This site on a DUF2513 domain-containing protein from Chromobacterium posed a mixed chemical problem: helices dense with acidic and basic side chains lay beside a largely nonpolar stretch. A binder had to accommodate the charges while covering the greasy surface.

Target sequence: MRRSKTVIKAMLQGIVKADGGNEKEVRTFIAEKTGAGTEEQDFHFALLEEAGFLSSRADGGPMRLAMGVTYTLTWKGHDLLDDLEASPLF

Starting nanobody (VHH): QVQLVESGGGLVQAGGSLRLSCAASERTYSIFAMGWFRQAPGKEREFVAAITRTGRITDYADSVKGRFTISRDNNKNTISLQMNSLKPEDTAVYYCAAYTWELRGGDFVPVIHWGQGTQVTVSS

The predicted pose of the binder on its target:
Amino acid sequence: MRRSKTVIKAMLQGIVKADGGNEKEVRTFIAEKTGAGTEEQDFHFALLEEAGFLSSRADGGPMRLAMGVTYTLTWKGHDLLDDLEASPLF
Amino acid sequence: QVQLVESGGGLVQAGGSLRLSCAASERTYSIFAMGWFRQAPGKEREFVAAITRTGRITDYADSVKGRFTISRDNNKNTISLQMNSLKPEDTAVYYCAAYTWELRGGDFVPVIHWGQGTQVTVSS
């Protein structure tokens, strides 16, 4: 699977919009914005987190890990979003 | 379909140690967390420990904090549970769990996949 700047932009926008909201909310936004399915979103979340654009935390309690994690953008993540929003093609 | 293979169970005396392992067959990025649950005879399956994909976030049941350590191989979908200071109360079947997302009816829902379990018996 290859990187998609369209999915990445929607992902970063969705994380900022959620402002500490849950992962389900972010994934729904990405799907509505781009049509990206679960596997494509999984790939991009993992890629961006491994590359240091995203940070994550647990949403409390043992069962909260079963509901995913909460993402925030790192400094690099904000820089990337700024670059993508400046591009007319994305 | 996610397939999980546990290993490392067995019989150990109270105060002893045991290390469990679990390997997942799915792609590394498709499992967002993994963990361990246990079930003693006549009891409900209970949470033991969990670790996120990156290994940066761990969580433990209060009954095992300070005694059990969950870890993850960053290059593989493999987790381990180091169990120290074992007590007879830790006797159970230990199940590996893997957490994935699915899209169902327009909703993203988390799904837990279970291994077949490995027996841990702690004798007095």

All structures and outcomes here were computed, with each effect resting on how a predicted interface was rated, and nothing was measured. Numbering runs sequentially along each chain and follows no antibody scheme. Each candidate was built from, and compared with, the best design so far, called the incumbent.

## Candidate 1

Four binder residues changed: T to L at position 52 and I to S at 57 in CDR2, and Y to F at 99 and W to R at 101 in CDR3. T52 had grazed target L65 and V69, I57 had rested on S56 and R57, and Y99 on L65 and A66. W101 had hydrogen-bonded to target E23 and lain against K24, R27 and M67.

Predicted affinity decreased. The pose shifted, and R101 formed salt bridges with target E23 and D42 but sat near the like-charged R27. L52 reached target R57 and V69, while S57, F99, F32 and F108 all lost some packing. The new ion pairs may not have repaid that loss, though no single change could be blamed.

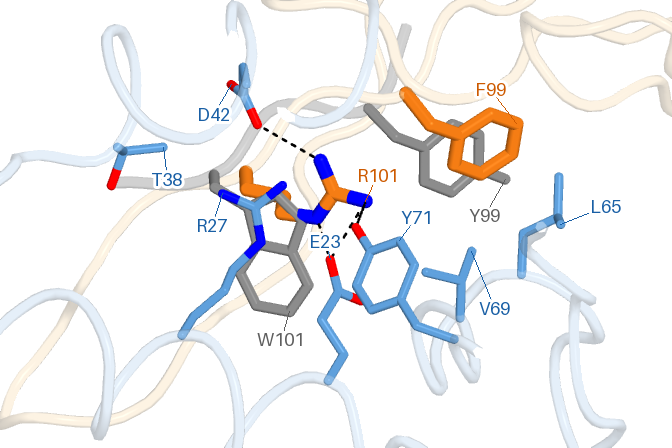
W to R at 101 and Y to F at 99, with old side chains gray, new ones orange and target residues, including E23, R27, D42 and L65, blue. Throughout, dashed lines are the polar contacts of just the one model drawn; the text counts only contacts that most of the models share.

## Candidate 2

This candidate combined Y to F at position 29 and F to L at 32 in CDR1 with P to A at 110 and I to T at 112 in CDR3. Y29 had lain against target D42 and F43, F32 against G68, and P110 against A66 and M67; I112 had no consistent partner.

It underperformed badly in silico and could not be placed reliably on the target. Trimming three contact residues at once may have removed too much.

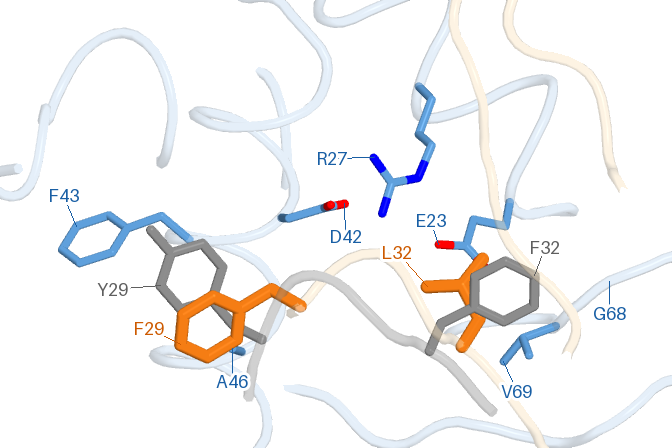
Y to F at 29 and F to L at 32, with target D42, F43 and G68.

## Candidate 3

The change was D to N at position 107, a CDR3 residue that only brushed target K24.

Predicted affinity fell sharply, and the binding mode became uncertain. Asparagine keeps the size of aspartate but drops its charge, so attraction to the lysine may have mattered more than the light contact suggested.

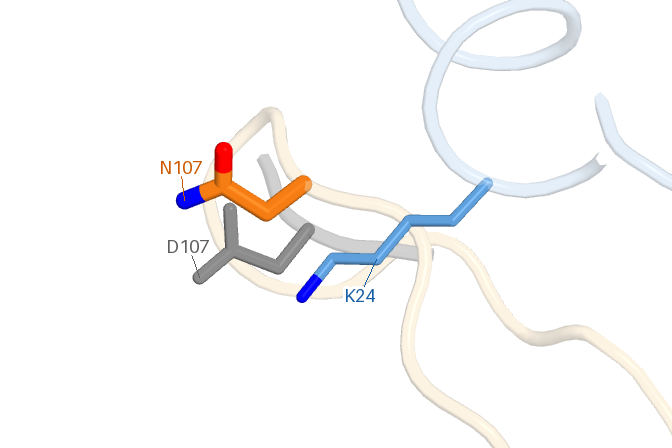
D to N at 107, beside target K24.

## Candidate 4

Binder Y99, whose ring met target L65 and A66, was changed from Y to D.

The candidate underperformed by a wide margin in silico, yielding no dependable complex. A short carboxylate would probably cover little of this nonpolar patch and be costly to strip of water.

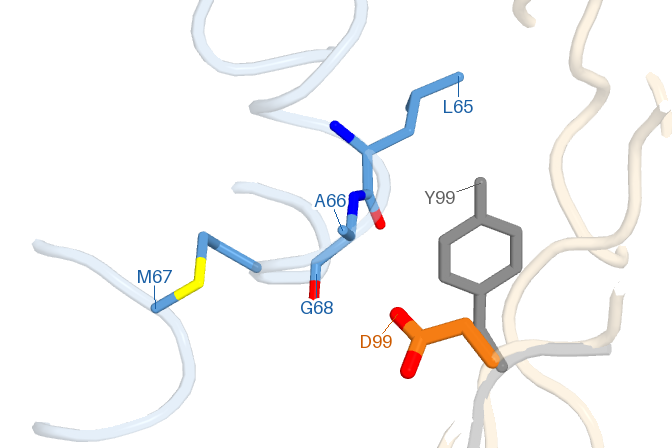
Y to D at 99, overlaid on the incumbent's pose near target L65 and A66.

## Candidate 5

Changing Y to G at position 29 removed the side chain that lay over target D42 and F43.

A large decrease in predicted affinity followed, and the docking was unresolved. Glycine presumably left that helix face uncovered and may also have loosened CDR1.

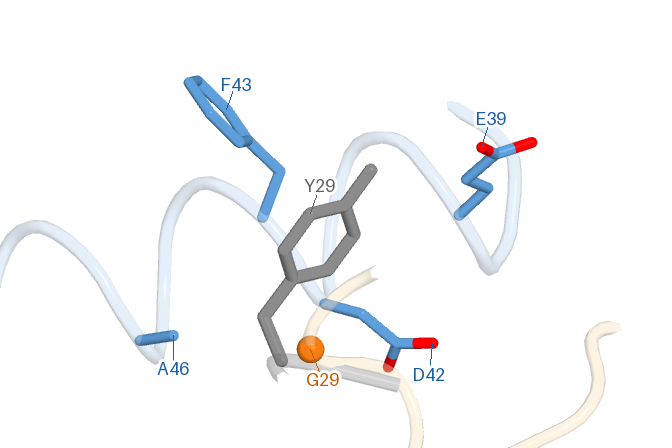
Y to G at 29, overlaid on the incumbent's pose near target D42 and F43.

## Candidate 6

Next came D to P at position 107, replacing the acid near target K24.

Predicted affinity dropped steeply, with no trustworthy placement. Like asparagine, proline lacks the charge, and its ring could additionally have distorted the loop.

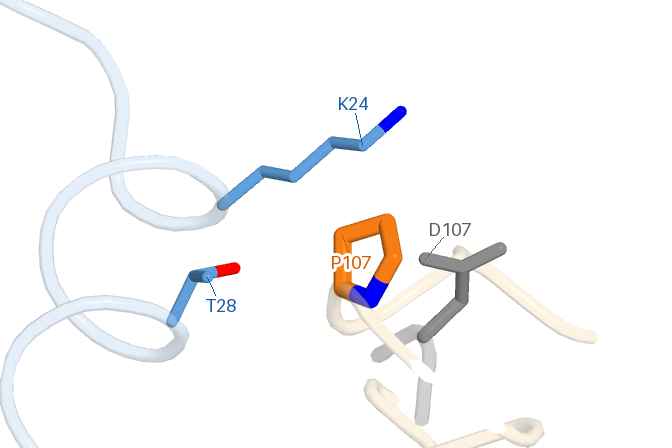
D to P at 107, with target K24 and T28.

## Candidate 7

The same light contact with target K24 was probed by D to Y at position 107.

In silico, this candidate greatly underperformed, and its orientation was undetermined. Three quite different neutral replacements had now fared alike, pointing to the carboxylate, or a loop shape it supported, as the feature that mattered.

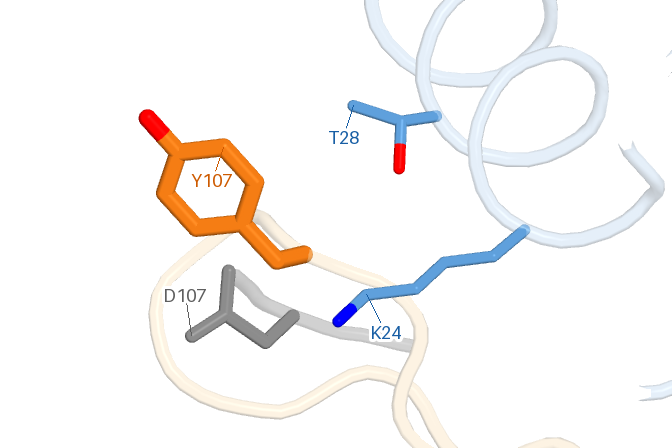
Y in place of D at 107, with target K24 and T28.

## Candidate 8

In CDR2, R to L at position 53 replaced a residue that leaned on target A46 and formed a salt bridge with E49.

Predicted affinity decreased greatly, and no credible pose emerged. Leucine could offer hydrocarbon to the alanine but nothing to the glutamate, so the lost ion pair was the likely cause.

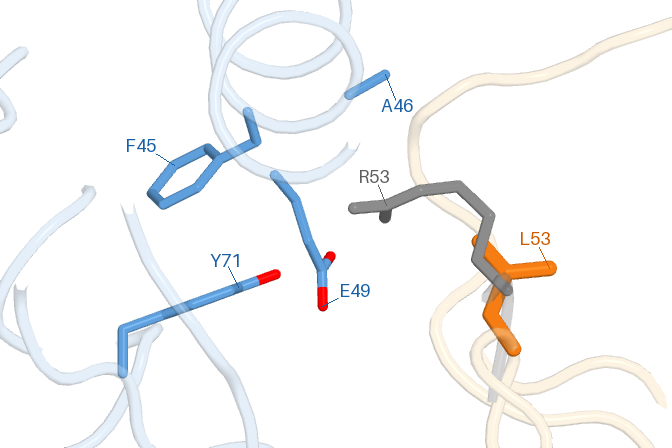
R to L at 53, with target A46, E49 and Y71.

## Candidate 9

With Y to R at position 29, a cation replaced the ring against target D42 and F43.

The candidate fell far short of the incumbent in silico and lacked a well-defined pose. Despite the nearby acids, a flexible positive side chain apparently could not stand in for the flat ring.

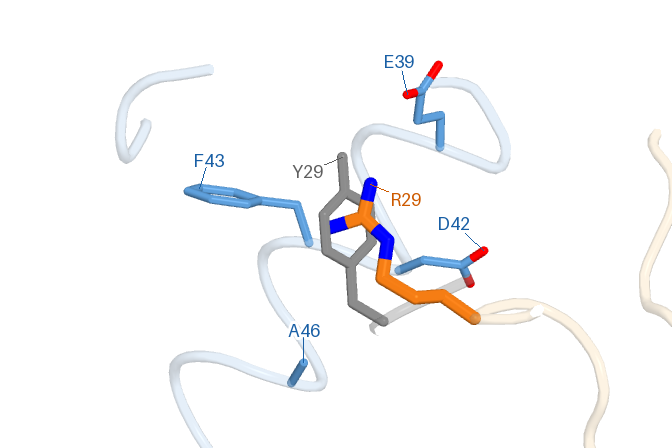
Y to R at 29, with target E39, D42 and F43.

## Candidate 10

The opposite charge, Y to D at position 29, was placed at the same contact with target D42 and F43.

Predicted affinity decreased steeply, leaving the complex ill defined. Repulsion from target E39 and D42 may have contributed, but the missing ring was what glycine, arginine and aspartate shared.

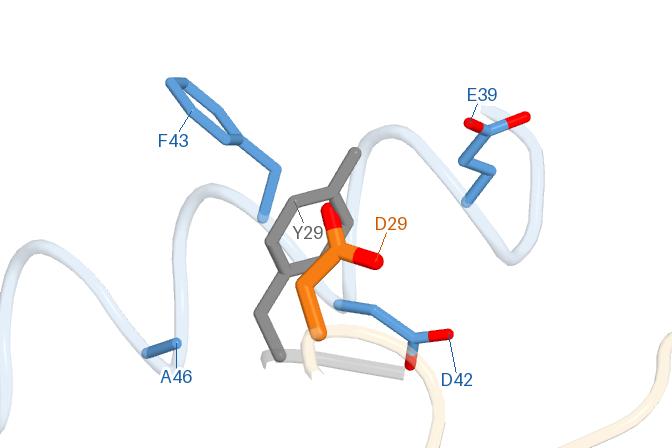
Y to D at 29, overlaid on the incumbent's pose near target E39, D42 and F43.

## Candidate 11

In CDR3, L to F at position 103 enlarged a residue that just skimmed target T38.

Predicted affinity increased, and this became the incumbent. F103 still only skimmed T38, so its own contacts did not explain the gain. Elsewhere, binder Y29 gained a hydrogen bond to target E39, and binder D59 and D107 formed salt bridges with target R64 and K24. Binder F47 lost target P62, and W101 lost M67. The larger ring may have acted indirectly, adjusting how the loops sat.

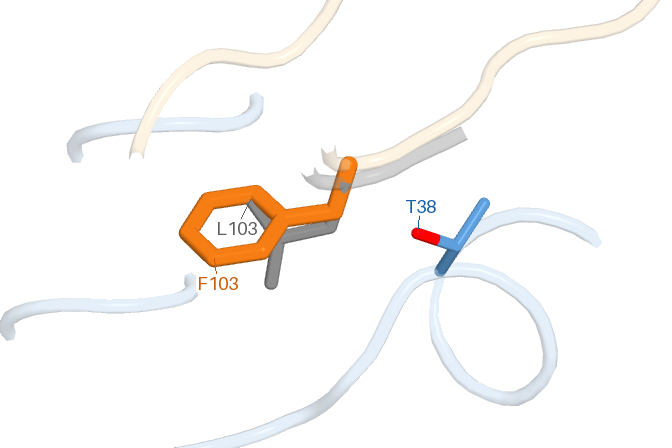
L to F at 103, beside target T38.

## Candidate 12

Y to S at position 29 came with A to S at 50, I to F at 51 and D to N at 59. Y29 had engaged target E39, D42 and F43, A50 and I51 had grazed L65, and D59 had paired with R64.

The combination underperformed severely in silico, with no reliable binding mode. Losing the ring at 29 fitted the earlier pattern, but the other changes could also have contributed.

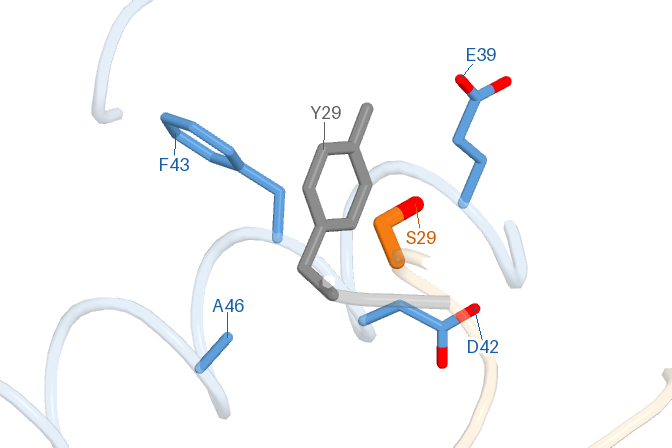
Y to S at 29, overlaid on the incumbent's pose near target E39, D42 and F43.

## Candidate 13

Y to N at position 99 put a small neutral amide where the ring had met target L65 and A66.

There was a large loss of predicted affinity, and the placement was uncertain. Since aspartate had fared similarly, lost nonpolar bulk seemed a better explanation than charge.

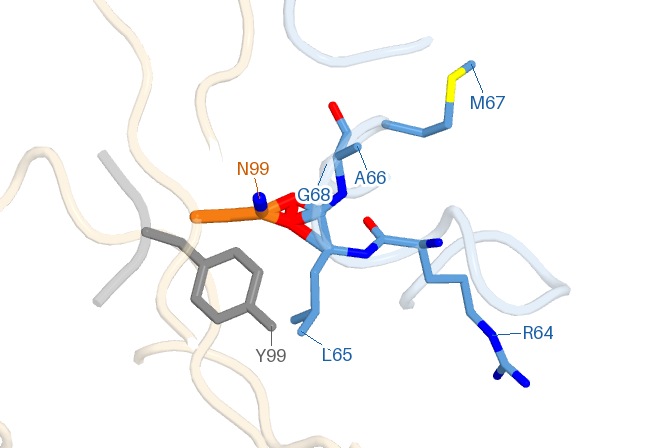
Y to N at 99, with target L65, A66 and M67.

## Candidate 14

T to L at position 52, part of candidate 1, was now made alone. The threonine had only marginal contact with target L65.

This candidate outperformed the incumbent in silico and replaced it. L52 lay against target R57, while binder F32 gained target L65 and V69 and binder Y29 pressed against E39. Binder I57 gave up its packing against target R57, and the salt bridge from D59 disappeared. Leucine probably suited the hydrocarbon stem of the arginine better than the shorter, polar threonine had.

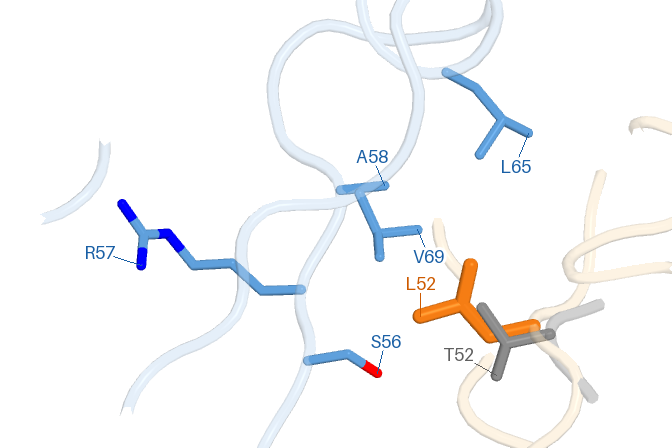
T to L at 52, with target R57, L65 and V69.

## Candidate 15

The changes were F to Y at position 32, Y to F at 99, E to S at 102 and R to E at 104. F32 had covered target L65, G68 and V69, and Y99 had covered L65 and A66. E102 had brushed T38, and R104 had no lasting contact.

Predicted affinity increased, and all four were carried forward. Y32 kept its packing and added hydrogen bonds to the backbone of target L65 and G68. F99 held the same partners without a hydroxyl, S102 and E104 stayed peripheral, and Y29 lost its packing against target E39. The backbone bonds were a plausible source of the gain, but no change was isolated.

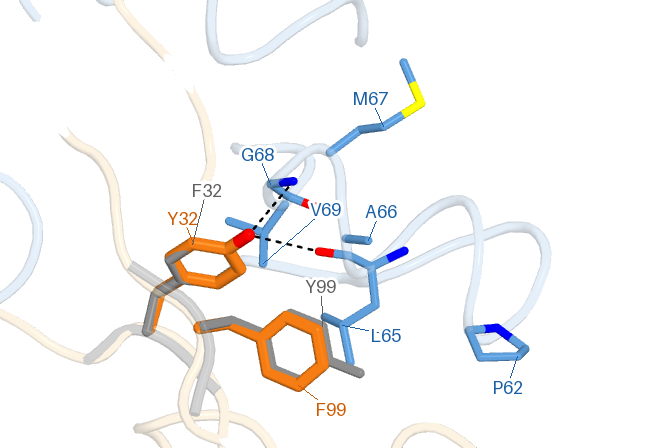
F to Y at 32 and Y to F at 99, with target L65, A66, G68 and V69.

## Candidate 16

R to L at position 53 was repeated on the new incumbent, where the arginine contacted target A46, paired with E49 and hydrogen-bonded to Y71.

Predicted affinity fell a long way, and no convincing complex formed. The same result in two backgrounds suggested a real need for the arginine's polar tip.

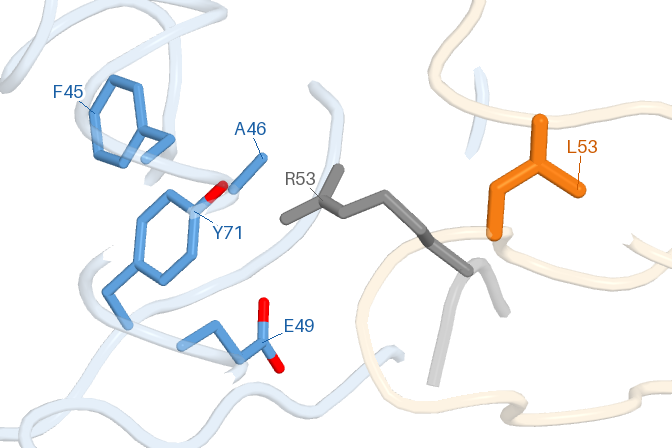
R to L at 53, among target F45, A46, E49 and Y71.

## Candidate 17

R to E at position 56 reversed the charge of a CDR2 residue in glancing contact with target S56 and R57.

The candidate underperformed in silico. E56 only grazed target S56 and formed no salt bridge with R57. These sparse contacts did not account for the decrease, though the extra negative charge may have suited the target's acidic helix poorly.

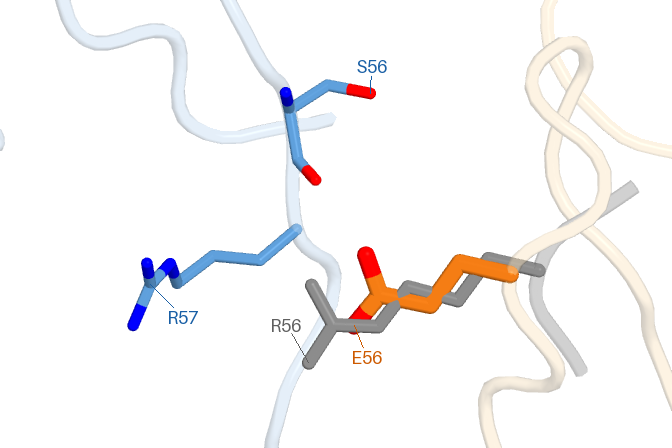
R to E at 56, with target S56 and R57.

## Candidate 18

This candidate carried Y to L at position 29, Y to S at 32, R to K at 56 and F to G at 103. Y29 had engaged target E39, D42 and F43, and Y32 had engaged L65, G68 and V69. R56 had lightly met target S56 and R57, and F103 had skimmed T38.

Predicted affinity decreased sharply. L29 merely brushed target D42 and A46, and S32 and K56 had no steady partners, although the G103 backbone hydrogen-bonded to T38. Binder R27 lost its salt bridge with target E39, and binder R53 came near the like-charged target R27. Removing both CDR1 tyrosines probably outweighed the scattered new contacts.

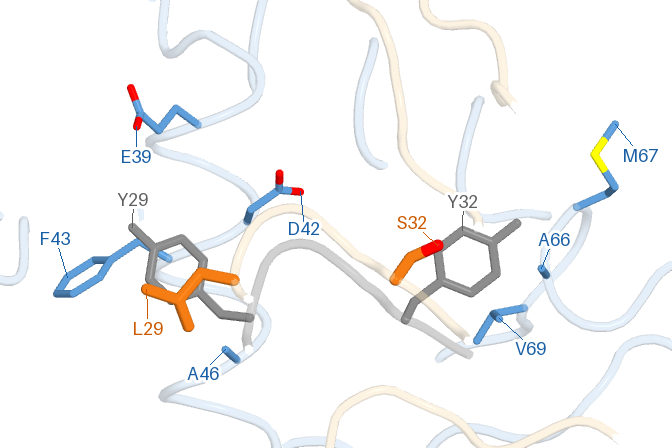
Y to S at 32 and Y to L at 29, with target E39, D42, F43 and V69.

## Candidate 19

Y to S at position 32 was made alone, replacing the residue that covered target L65, G68 and V69 and bonded to that loop region's backbone.

It underperformed in silico, by less than candidate 18. S32 made no consistent contact. Serine kept a hydroxyl but evidently lacked the reach to deliver it or the ring to cover the surface.

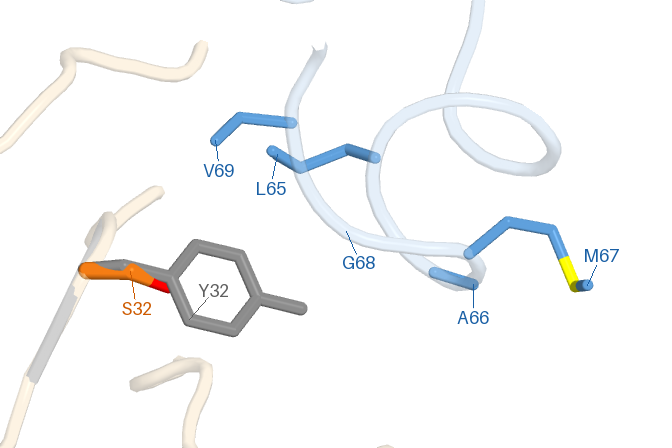
Y to S at 32, with target L65, G68 and V69.

## The resulting design

Candidate 15 was the overall best, far outperforming the start in silico with a confidently predicted interface. It carried Y32, L52, F99, S102, F103 and E104.

Final sequence: QVQLVESGGGLVQAGGSLRLSCAASERTYSIYAMGWFRQAPGKEREFVAAILRTGRITDYADSVKGRFTISRDNNKNTISLQMNSLKPEDTAVYYCAAFTWSFEGGDFVPVIHWGQGTQVTVSS

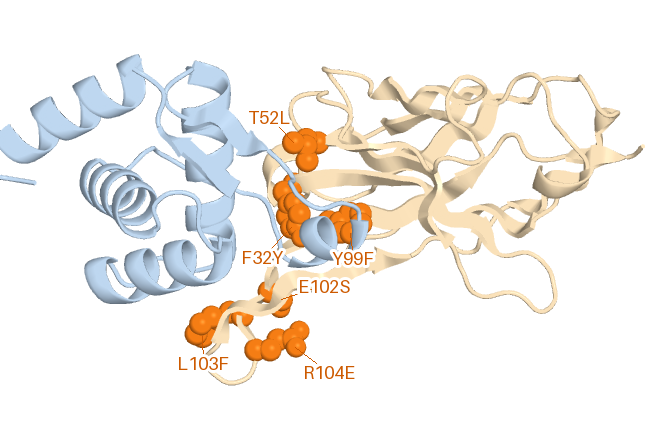
The final complex, with the target pale blue, the binder pale orange and side chains that differ from the start as orange spheres.

## What the target asked for

The predictions favored aromatic cover over the target's L65 to V69 stretch: a ring at binder position 99, with or without a hydroxyl, and tyrosine at 32, which could also reach the backbone. They favored tyrosine at 29 against target E39, D42 and F43, leucine at 52 against R57, and phenylalanine over leucine at 103, for unclear reasons.

Among charges, they favored binder R53 opposite target E49 and binder D107 opposite target K24. Binder R27, W101, F108 and P110 also carried the modelled interface, though none was changed alone.

The predictions argued against small or charged replacements for the contact rings, removing the charge at 53 or 107, and reversing it at 56. Light contact did not make a position safe to change.